Edits to a minibinder against a Paralvinella palmiformis fibrinogen C-terminal domain-containing protein

Target sequence: MSLPGGYSQVFCEVKTNGSKWMVLMRRMDGSVEFDKDWNDYKFGFGSLTGEFWSGNELIHKLTTDGRKYTLRVELESYDDEFIFAVYNNFWIGPESDNYRLHVSGFSADSTAGDSLAYHNNMMFTTRSHDNDMSKINCAVNYDAPWWFSNCHWVFLTGKYGNNLLEACGITWKNHWGYNKFARSAAMMIHPNT

Starting binder, 63 residues: MSEKLKQEIEELRNADPDVEVEVTEEEADDPDWGPYTEVTIIQRDKEKPEEVIKKTIIMILVN

Backbone model:
């Protein structure tokens, strides 16, 4: 727990118009292992100057502070294609509801297809906490936690690399399918006006 | 600044002897996020100090 003093340090990215987006997770070089379990995802891991997961408890408290939040997901492929998806409503539930994902309001300005809608209302699944819609534990099968259904259309916590088995890497199905993976990915939030 | 962030900065300073790491802290207020402490980490090539290799901005949100 990062108390006393309240919420911990977060990475921000400043967009061209001067707005600051809080980055919840980032992939860029494969330097951090994302095949971790419940408590690591709860409290966060990695490096704020590199790859990280900010922590499901922090994400829950930030996204339920009484304001509405926009989610922006940015991805870049190994052949330098940049795509993004924007959802005008994003929050996750408390640990007592397994950090359930709530996402809606897919923006037509997005260049990525709406793959994250598949995961709406799914609980977070890890090796030790099987909360998915599959007969198998998807986190065991794909070697990282996520808001799995049966199993995924989006997998930002997937294995890092380009030479990977189908669906095992950093995936955005409704743009790249299951056989083209990102070399960089980030999830970021900004409060709605 | 947390002990974790201080350790990360020290690791950056020790990672590459050809890279200079400059860290500044200042109090800031954002129209959307409110008051925070802004930690700016700038990494520069010692042979090309005018050119920034990487700039990292970390917000420390208050209770």
């Amino acid at each position: 727990m990062s108390l006393p003093g309240g919420y911990s340090q977060v990475f921000c990215e400043v967009k061209t118009n001067g707005s600051k987006w809080m980055v919840l997770m980032r992939r860029m070089d494969g330097s951090v292992e994302f095949d971790k379990d419940w408590n690591d995802y709860k409290f966060g891991f990695g490096s704020l100057t590199g790859e990280f997961w900010s922590g499901n408890e922090l994400i829950h408290k930030l996204t339920t502070d009484g304001r509405k939040y926009t989610l922006r997901v940015e991805l870049e492929s190994y052949d330098d294609e940049f795509i993004f998806a924007v959802y005008n409503n994003f929050w996750i539930g408390p640990e007592s509801d397994n950090y359930r994902l709530h996402v809606s309001g897919f923006s037509a300005d997005s260049t990525a297809g709406d793959s994250l809608a598949y995961h709406n209302n799914m609980m977070f699944t890890t090796r030790s906490h099987d909360n998915d819609m599959s007969k198998i534990n998807c986190a065991v099968n794909y070697d990282a936690p996520w808001w799995f259904s049966n199993c995924h259309w989006v997998f930002l916590t997937g294995k890092y690399g380009n030479n990977l088995l189908e669906a095992c890497g950093i995936t955005w199905k409704n743009h790249w399918g299951y056989n083209k993976f990102a070399r960089s990915a980030a999830m970021m939030i900004h409060p709605n006006t | 600044m947390s002990e974790k962030l201080k350790q990360e900065i020290e690791e950056l300073r020790n990672a590459d002897p050809d890279v200079e790491v400059e860290v500044t802290e200042e109090e800031a207020d954002d129209p959307d996020w409110g008051p925070y402490t802004e930690v700016t980490i700038i990494q520069r090539d010692k042979e090309k100090p005018e050119e920034v290799i990487k700039k990292t901005i970390i917000m420390i949100l208050v209770n």

The site centred on an exposed target strand running through Gln9, Val10, Phe11 and Cys12, with which the binder's third strand paired. The binder's helix lay against the target's Ser47–Thr49 loop, and binder Trp33 packed among target Met22, Tyr69, Ile189 and Pro191. All structures and binding outcomes here were computed, not measured. Each mutant was compared with the parent, the best design up to that point.

The first mutant was Ala28→Val, at a first-strand position with no steady target contact. Its complex was predicted to form more readily, and it became the parent. Valine made no steady contact either. Elsewhere, binder Glu38 replaced Asp30 in a salt bridge to target Lys20, but the contacts did not clearly explain the gain.

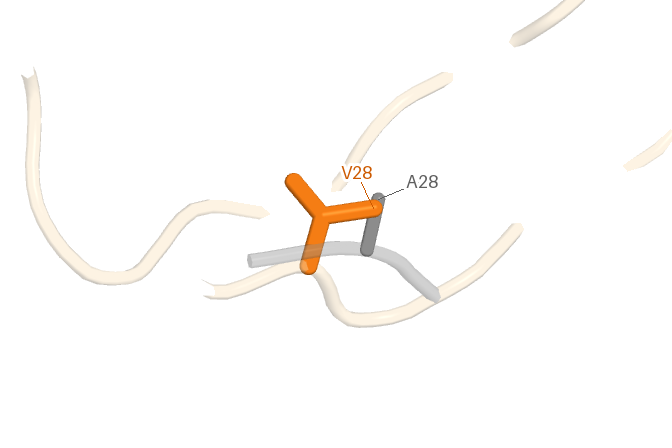
Ala28→Val, with no target residue close enough to draw; close-ups show old side chains in gray, new ones in orange and target residues in blue. These views use one predicted model apiece and draw its polar contacts as dashes; a bond that most other predictions lack is treated as absent in the text.

Met59→Val changed a third-strand residue that packed on target Cys12, Lys20 and Met22. This variant was predicted to bind about as tightly as the parent, which was retained. Valine lost Lys20 but kept the other two and the backbone hydrogen bond to target Val10, so methionine's reach seemed dispensable.

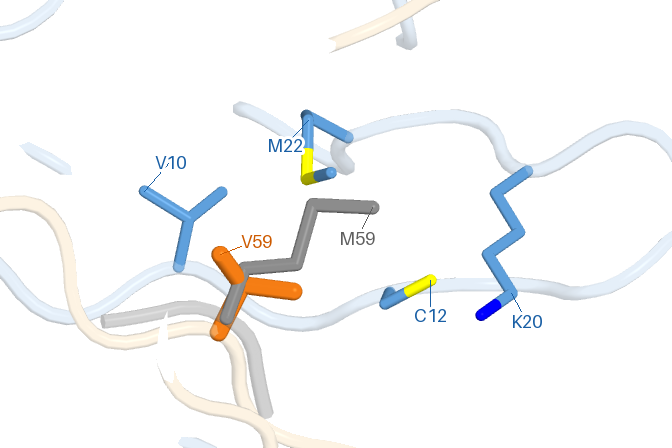
Met59→Val with target Val10, Cys12, Lys20 and Met22.

Glu38→Gln, Ile57→Tyr and Met59→Tyr came together. Glu38 had formed the salt bridge to target Lys20, Ile57 had paired with target Cys12, and Met59 had packed beside it. The computed call was worse, and the edits were dropped. Gln38 offered only a hydrogen bond, Tyr57 added target Val14, and Tyr59 traded target Met22 for Val10. Lost charge or added bulk could have been responsible.

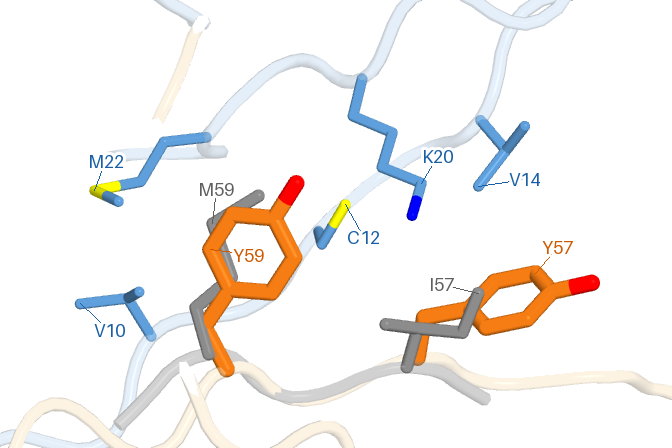
Met59→Tyr and Ile57→Tyr with target Val10, Cys12, Val14, Lys20 and Met22.

Thr56→Arg replaced a third-strand residue resting on target Phe11. Built into the parent, it tightened predicted binding and was carried forward. Arginine packed on both Phe11 and target Thr49 without forming a salt bridge, so its long side chain probably helped by covering more surface.

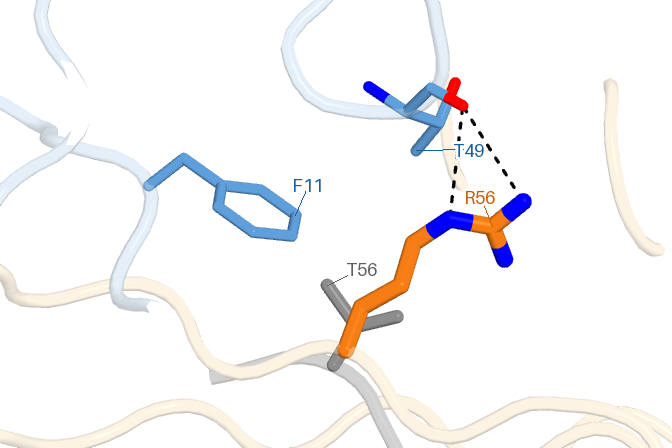
Thr56→Arg with target Phe11 and Thr49.

Glu8→Asn was paired with Ile58→Ser. From the helix, Glu8 had hydrogen-bonded to target Ser47 and the Leu48 backbone, while Ile58 had packed on target Gln9, Phe11 and Leu48. The model marked this as probably a worse binder, and it was set aside. Asn8 lost the Ser47 bond. Ser58 hydrogen-bonded to Gln9 and the target Val10 backbone but left Leu48, suggesting that polar bonds were a poor exchange for nonpolar packing, although neither edit was isolated.

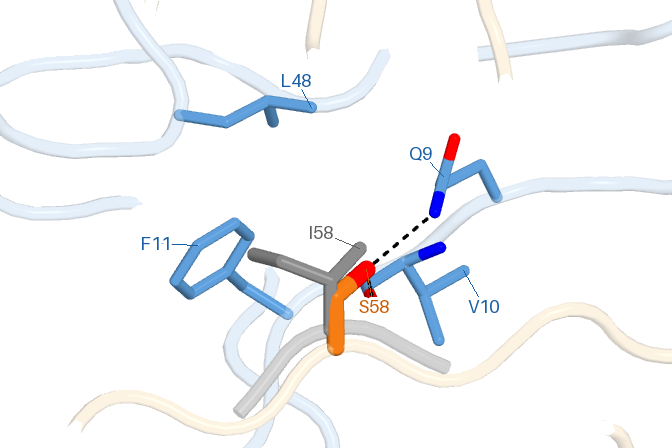
Ile58→Ser with target Gln9, Val10, Phe11 and Leu48.

Glu8→Val and Asp32→Thr altered that same helix residue and a loop residue hydrogen-bonded to target His190. With both, the complex was expected to form far less readily, and the parent stood. Val8 merely packed on target Thr49. Thr32 kept a backbone bond to target Arg67 but moved from His190 to Pro191. Either loss of hydrogen bonding might have mattered.

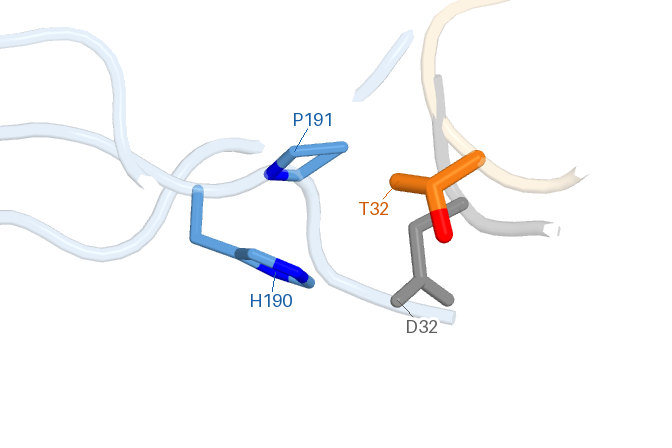
Asp32→Thr with target His190 and Pro191.

The next mutant carried Tyr36→Gln, Leu61→Asn and Asn63→Lys. Tyr36 had hydrogen-bonded to target Lys20, Leu61 had packed on target Met22, and Asn63 had bonded to target Gly6 and Ser8. It was predicted to bind far less tightly and was discarded. Gln36 made no steady contact, Asn61 kept its backbone bond to Ser8 but left Met22 for target Tyr7, and Lys63 only grazed target Asp65. Binder Ile60 and Val62 also lost Tyr7, so the strand's end appeared to have loosened.

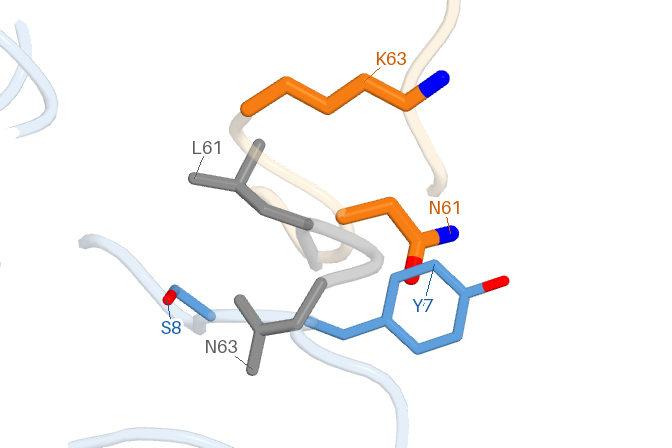
Asn63→Lys and Leu61→Asn with target Tyr7 and Ser8, the old binder overlaid on the new pose.

Leu5→Tyr enlarged a helix residue that packed on target Gln9. The prediction came out worse, and leucine stayed. Tyr5 still packed there and gained a backbone hydrogen bond to Gln9, while binder Ser2 lost one. The ring may have shifted the helix, but this even trade did not explain the decline.

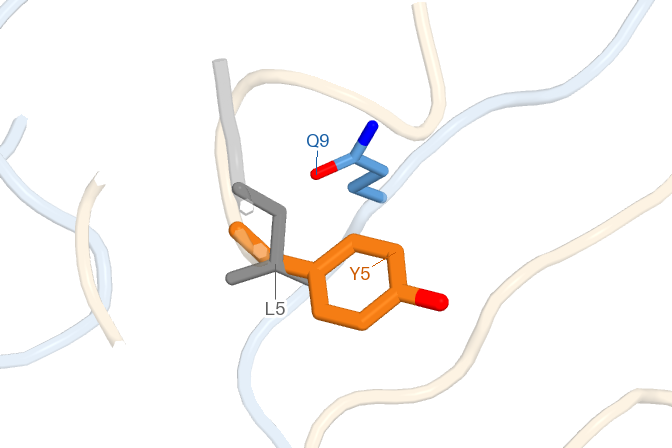
Leu5→Tyr with target Gln9.

Met1→Thr changed the first residue, which only brushed target Gln9. The edit preserved predicted binding and was not adopted. Thr1 packed on target Tyr7 and made a backbone bond to Gln9, but binder Ser2 lost its bonds to Gln9, so the changes may have cancelled.

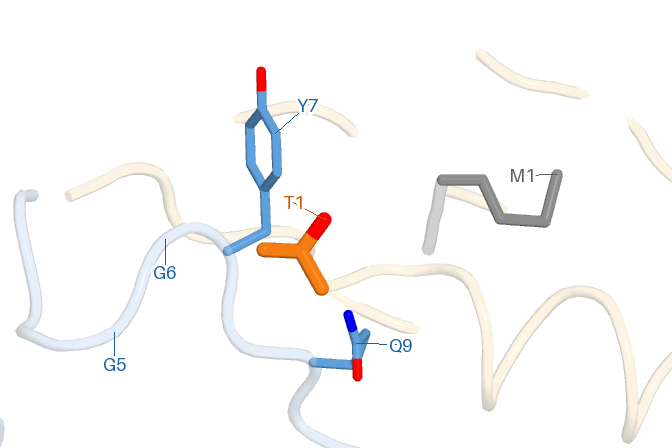
Met1→Thr with target Gly5, Gly6, Tyr7 and Gln9, the old binder overlaid on the new pose.

Leu12→Phe and Val62→Tyr placed rings where the helix touched target Thr49 and the third strand touched target Tyr7. The mutant was modelled as probably a better binder and became the parent. Both residues kept their partners, although binder Glu8 lost its bond to the target Leu48 backbone. Broader aromatic faces plausibly covered these spots better, but the credit could not be divided.

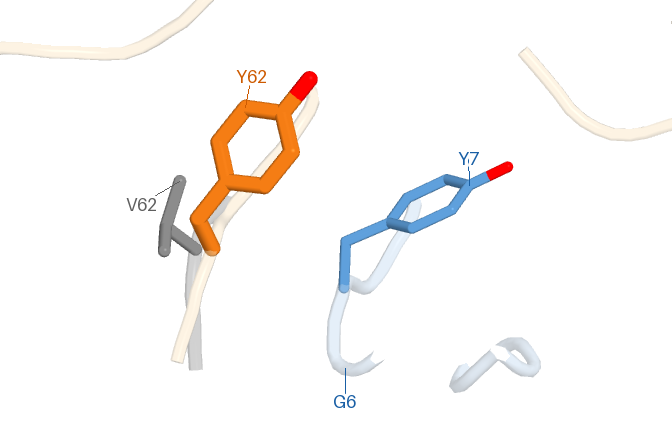
Val62→Tyr with target Gly6 and Tyr7.

Asp32→Val, Asp45→Arg and Leu61→Ile followed. Asp32 had bonded to target His190, second-strand Asp45 had no steady contact, and Leu61 had packed on target Met22. The complex was predicted to form more readily, and all three were kept. Ile61 packed on target Ser8 and Val10 as well as Met22, a plausible source of the gain given isoleucine's affinity for strands. Arg45 made no steady contact. Val32 met target Arg67 and Pro191 just as threonine had, which pointed toward Glu8→Val as the likelier cause of that earlier decline.

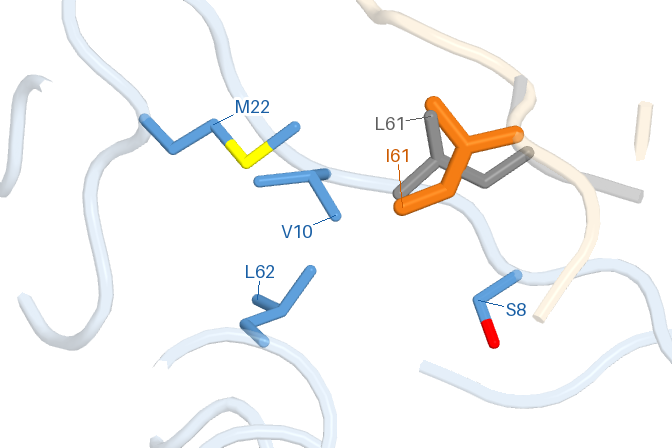
Leu61→Ile with target Ser8, Val10, Met22 and Leu62.

Val32→Leu, Ile58→His and Ile61→Phe replaced three branched residues, which had packed respectively on target Pro191, on Gln9, Phe11 and Leu48, and on Ser8, Val10 and Met22. This variant was expected to bind far less tightly and was dropped. Leu32 shifted to target His190, and His58 lost Gln9. Phe61 retained only Met22 and lost its backbone bond to Ser8, suggesting that a ring there disrupted strand pairing. Binder Arg56 also came near target Arg26, a like charge.

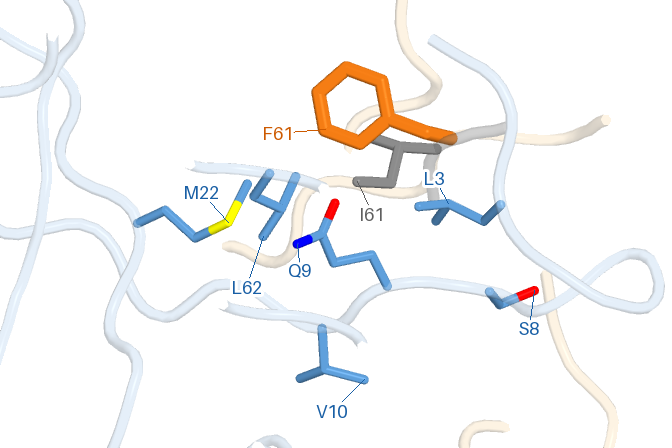
Ile61→Phe with target Leu3, Ser8, Gln9, Val10, Met22 and Leu62.

Lys4→Val, Phe12→Leu and Tyr62→His were combined. From the helix, Lys4 had hydrogen-bonded to the target Gly46 backbone and Phe12 had packed on target Thr49, while Tyr62 had covered target Gly6 and Tyr7. The computed verdict was worse, leaving the parent unchanged. Val4 made no steady contact, Leu12 still touched Thr49, and His62 kept its packing while adding a bond to the target Gly5 backbone. The lost lysine bond or the smaller side chains may have accounted for it.

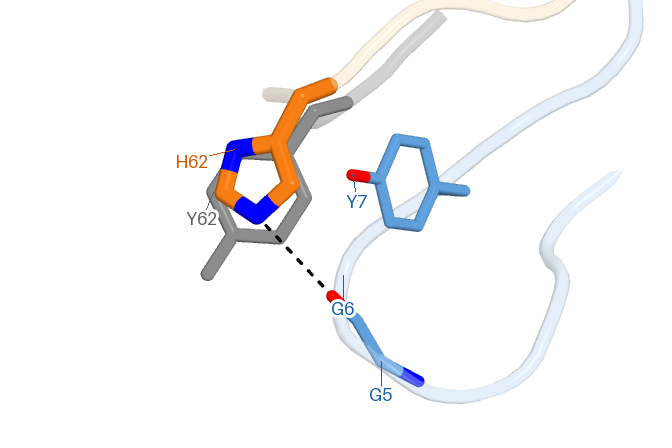
Tyr62→His with target Gly5, Gly6 and Tyr7.

Tyr62→Phe removed the hydroxyl from the ring lying on target Gly6 and Tyr7. It left predicted binding about the same, and tyrosine was retained. Phenylalanine made the same contacts, implying that the hydroxyl contributed little.

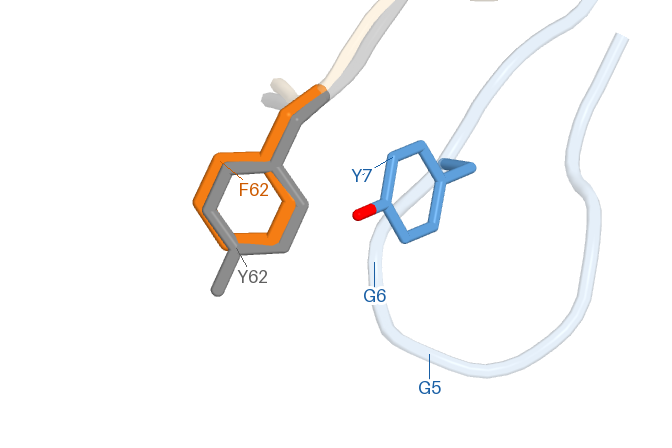
Tyr62→Phe with target Gly5, Gly6 and Tyr7.

Asp30→Gln, Glu38→Asp and Met59→Phe changed two acids that each formed a salt bridge with target Lys20, along with the residue packed on target Cys12 and Met22. The model marked this as probably a far worse binder, and it was discarded. Gln30 made only a hydrogen bond, Asp38 kept its bridge, and Phe59 added packing on Lys20, while binder Tyr36 lost its bond to that lysine. As in the Met59→Tyr mutant, a ring at 59 coincided with a lost acid, so crowding and charge could not be separated.

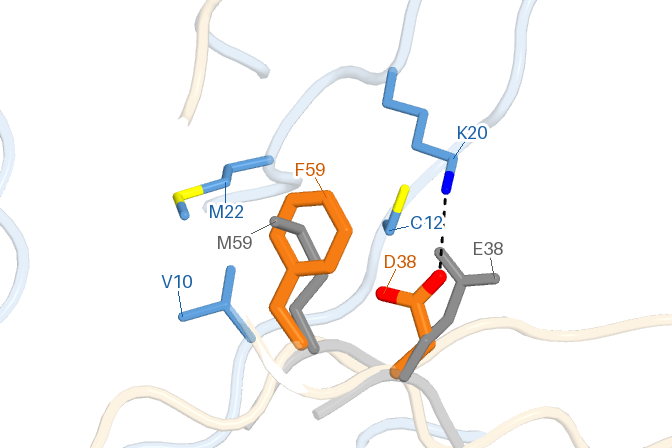
Met59→Phe and Glu38→Asp with target Val10, Cys12, Lys20 and Met22.

Val28→Glu put an acid at a position that only grazed target Lys20. The complex was predicted to form as readily as before, and valine stayed. Glu28 made no steady contact, so its charge apparently found no partner.

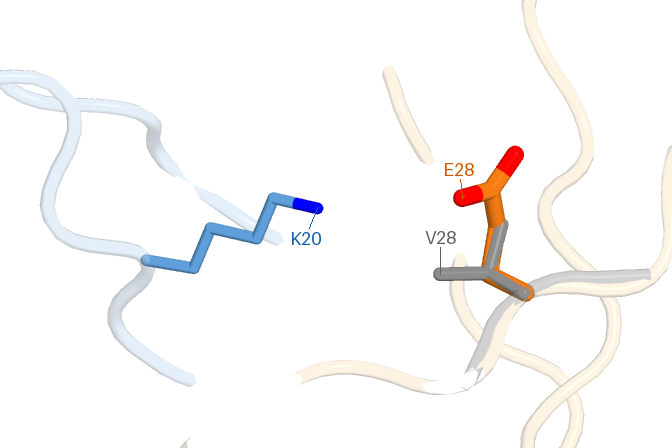
Val28→Glu with target Lys20.

The best design overall carried Leu12→Phe, Ala28→Val, Asp32→Val, Asp45→Arg, Thr56→Arg, Leu61→Ile and Val62→Tyr. It was predicted to bind far better than the start, with a confidently modelled interface.

Its sequence: MSEKLKQEIEEFRNADPDVEVEVTEEEVDDPVWGPYTEVTIIQRRKEKPEEVIKKRIIMIIYN

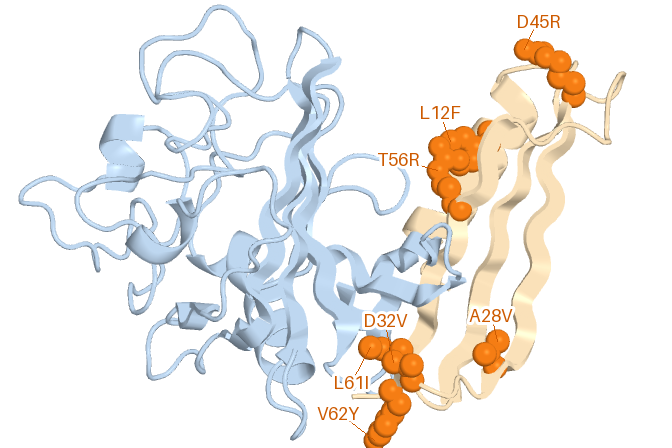
The whole final complex, with the target pale blue, the binder pale orange and side chains that differ from the start as orange spheres.

Against this target, the predictions favored a binder strand whose backbone paired at 57, 59, 61 and 63 with target Cys12, Val10, Ser8 and Gly6. Along it they favored long arginine at 56, isoleucine at 58 and 61, methionine or valine at 59, and tyrosine or phenylalanine at 62. Around it, the best design kept Glu8 and Phe12 against the target's Ser47–Thr49 loop, and Asp30, Tyr36 and Glu38 around target Lys20. Binder Trp33 stayed packed near target Met22, Tyr69 and Pro191, though it was never varied.

The changes to avoid were tyrosine at 5, rings at 59 or 61, polar residues at 58 or 61, and loss of Glu8, Asn63 or an acid facing target Lys20. Except for position 5, these cautions came from combined edits and were less certain for any one position.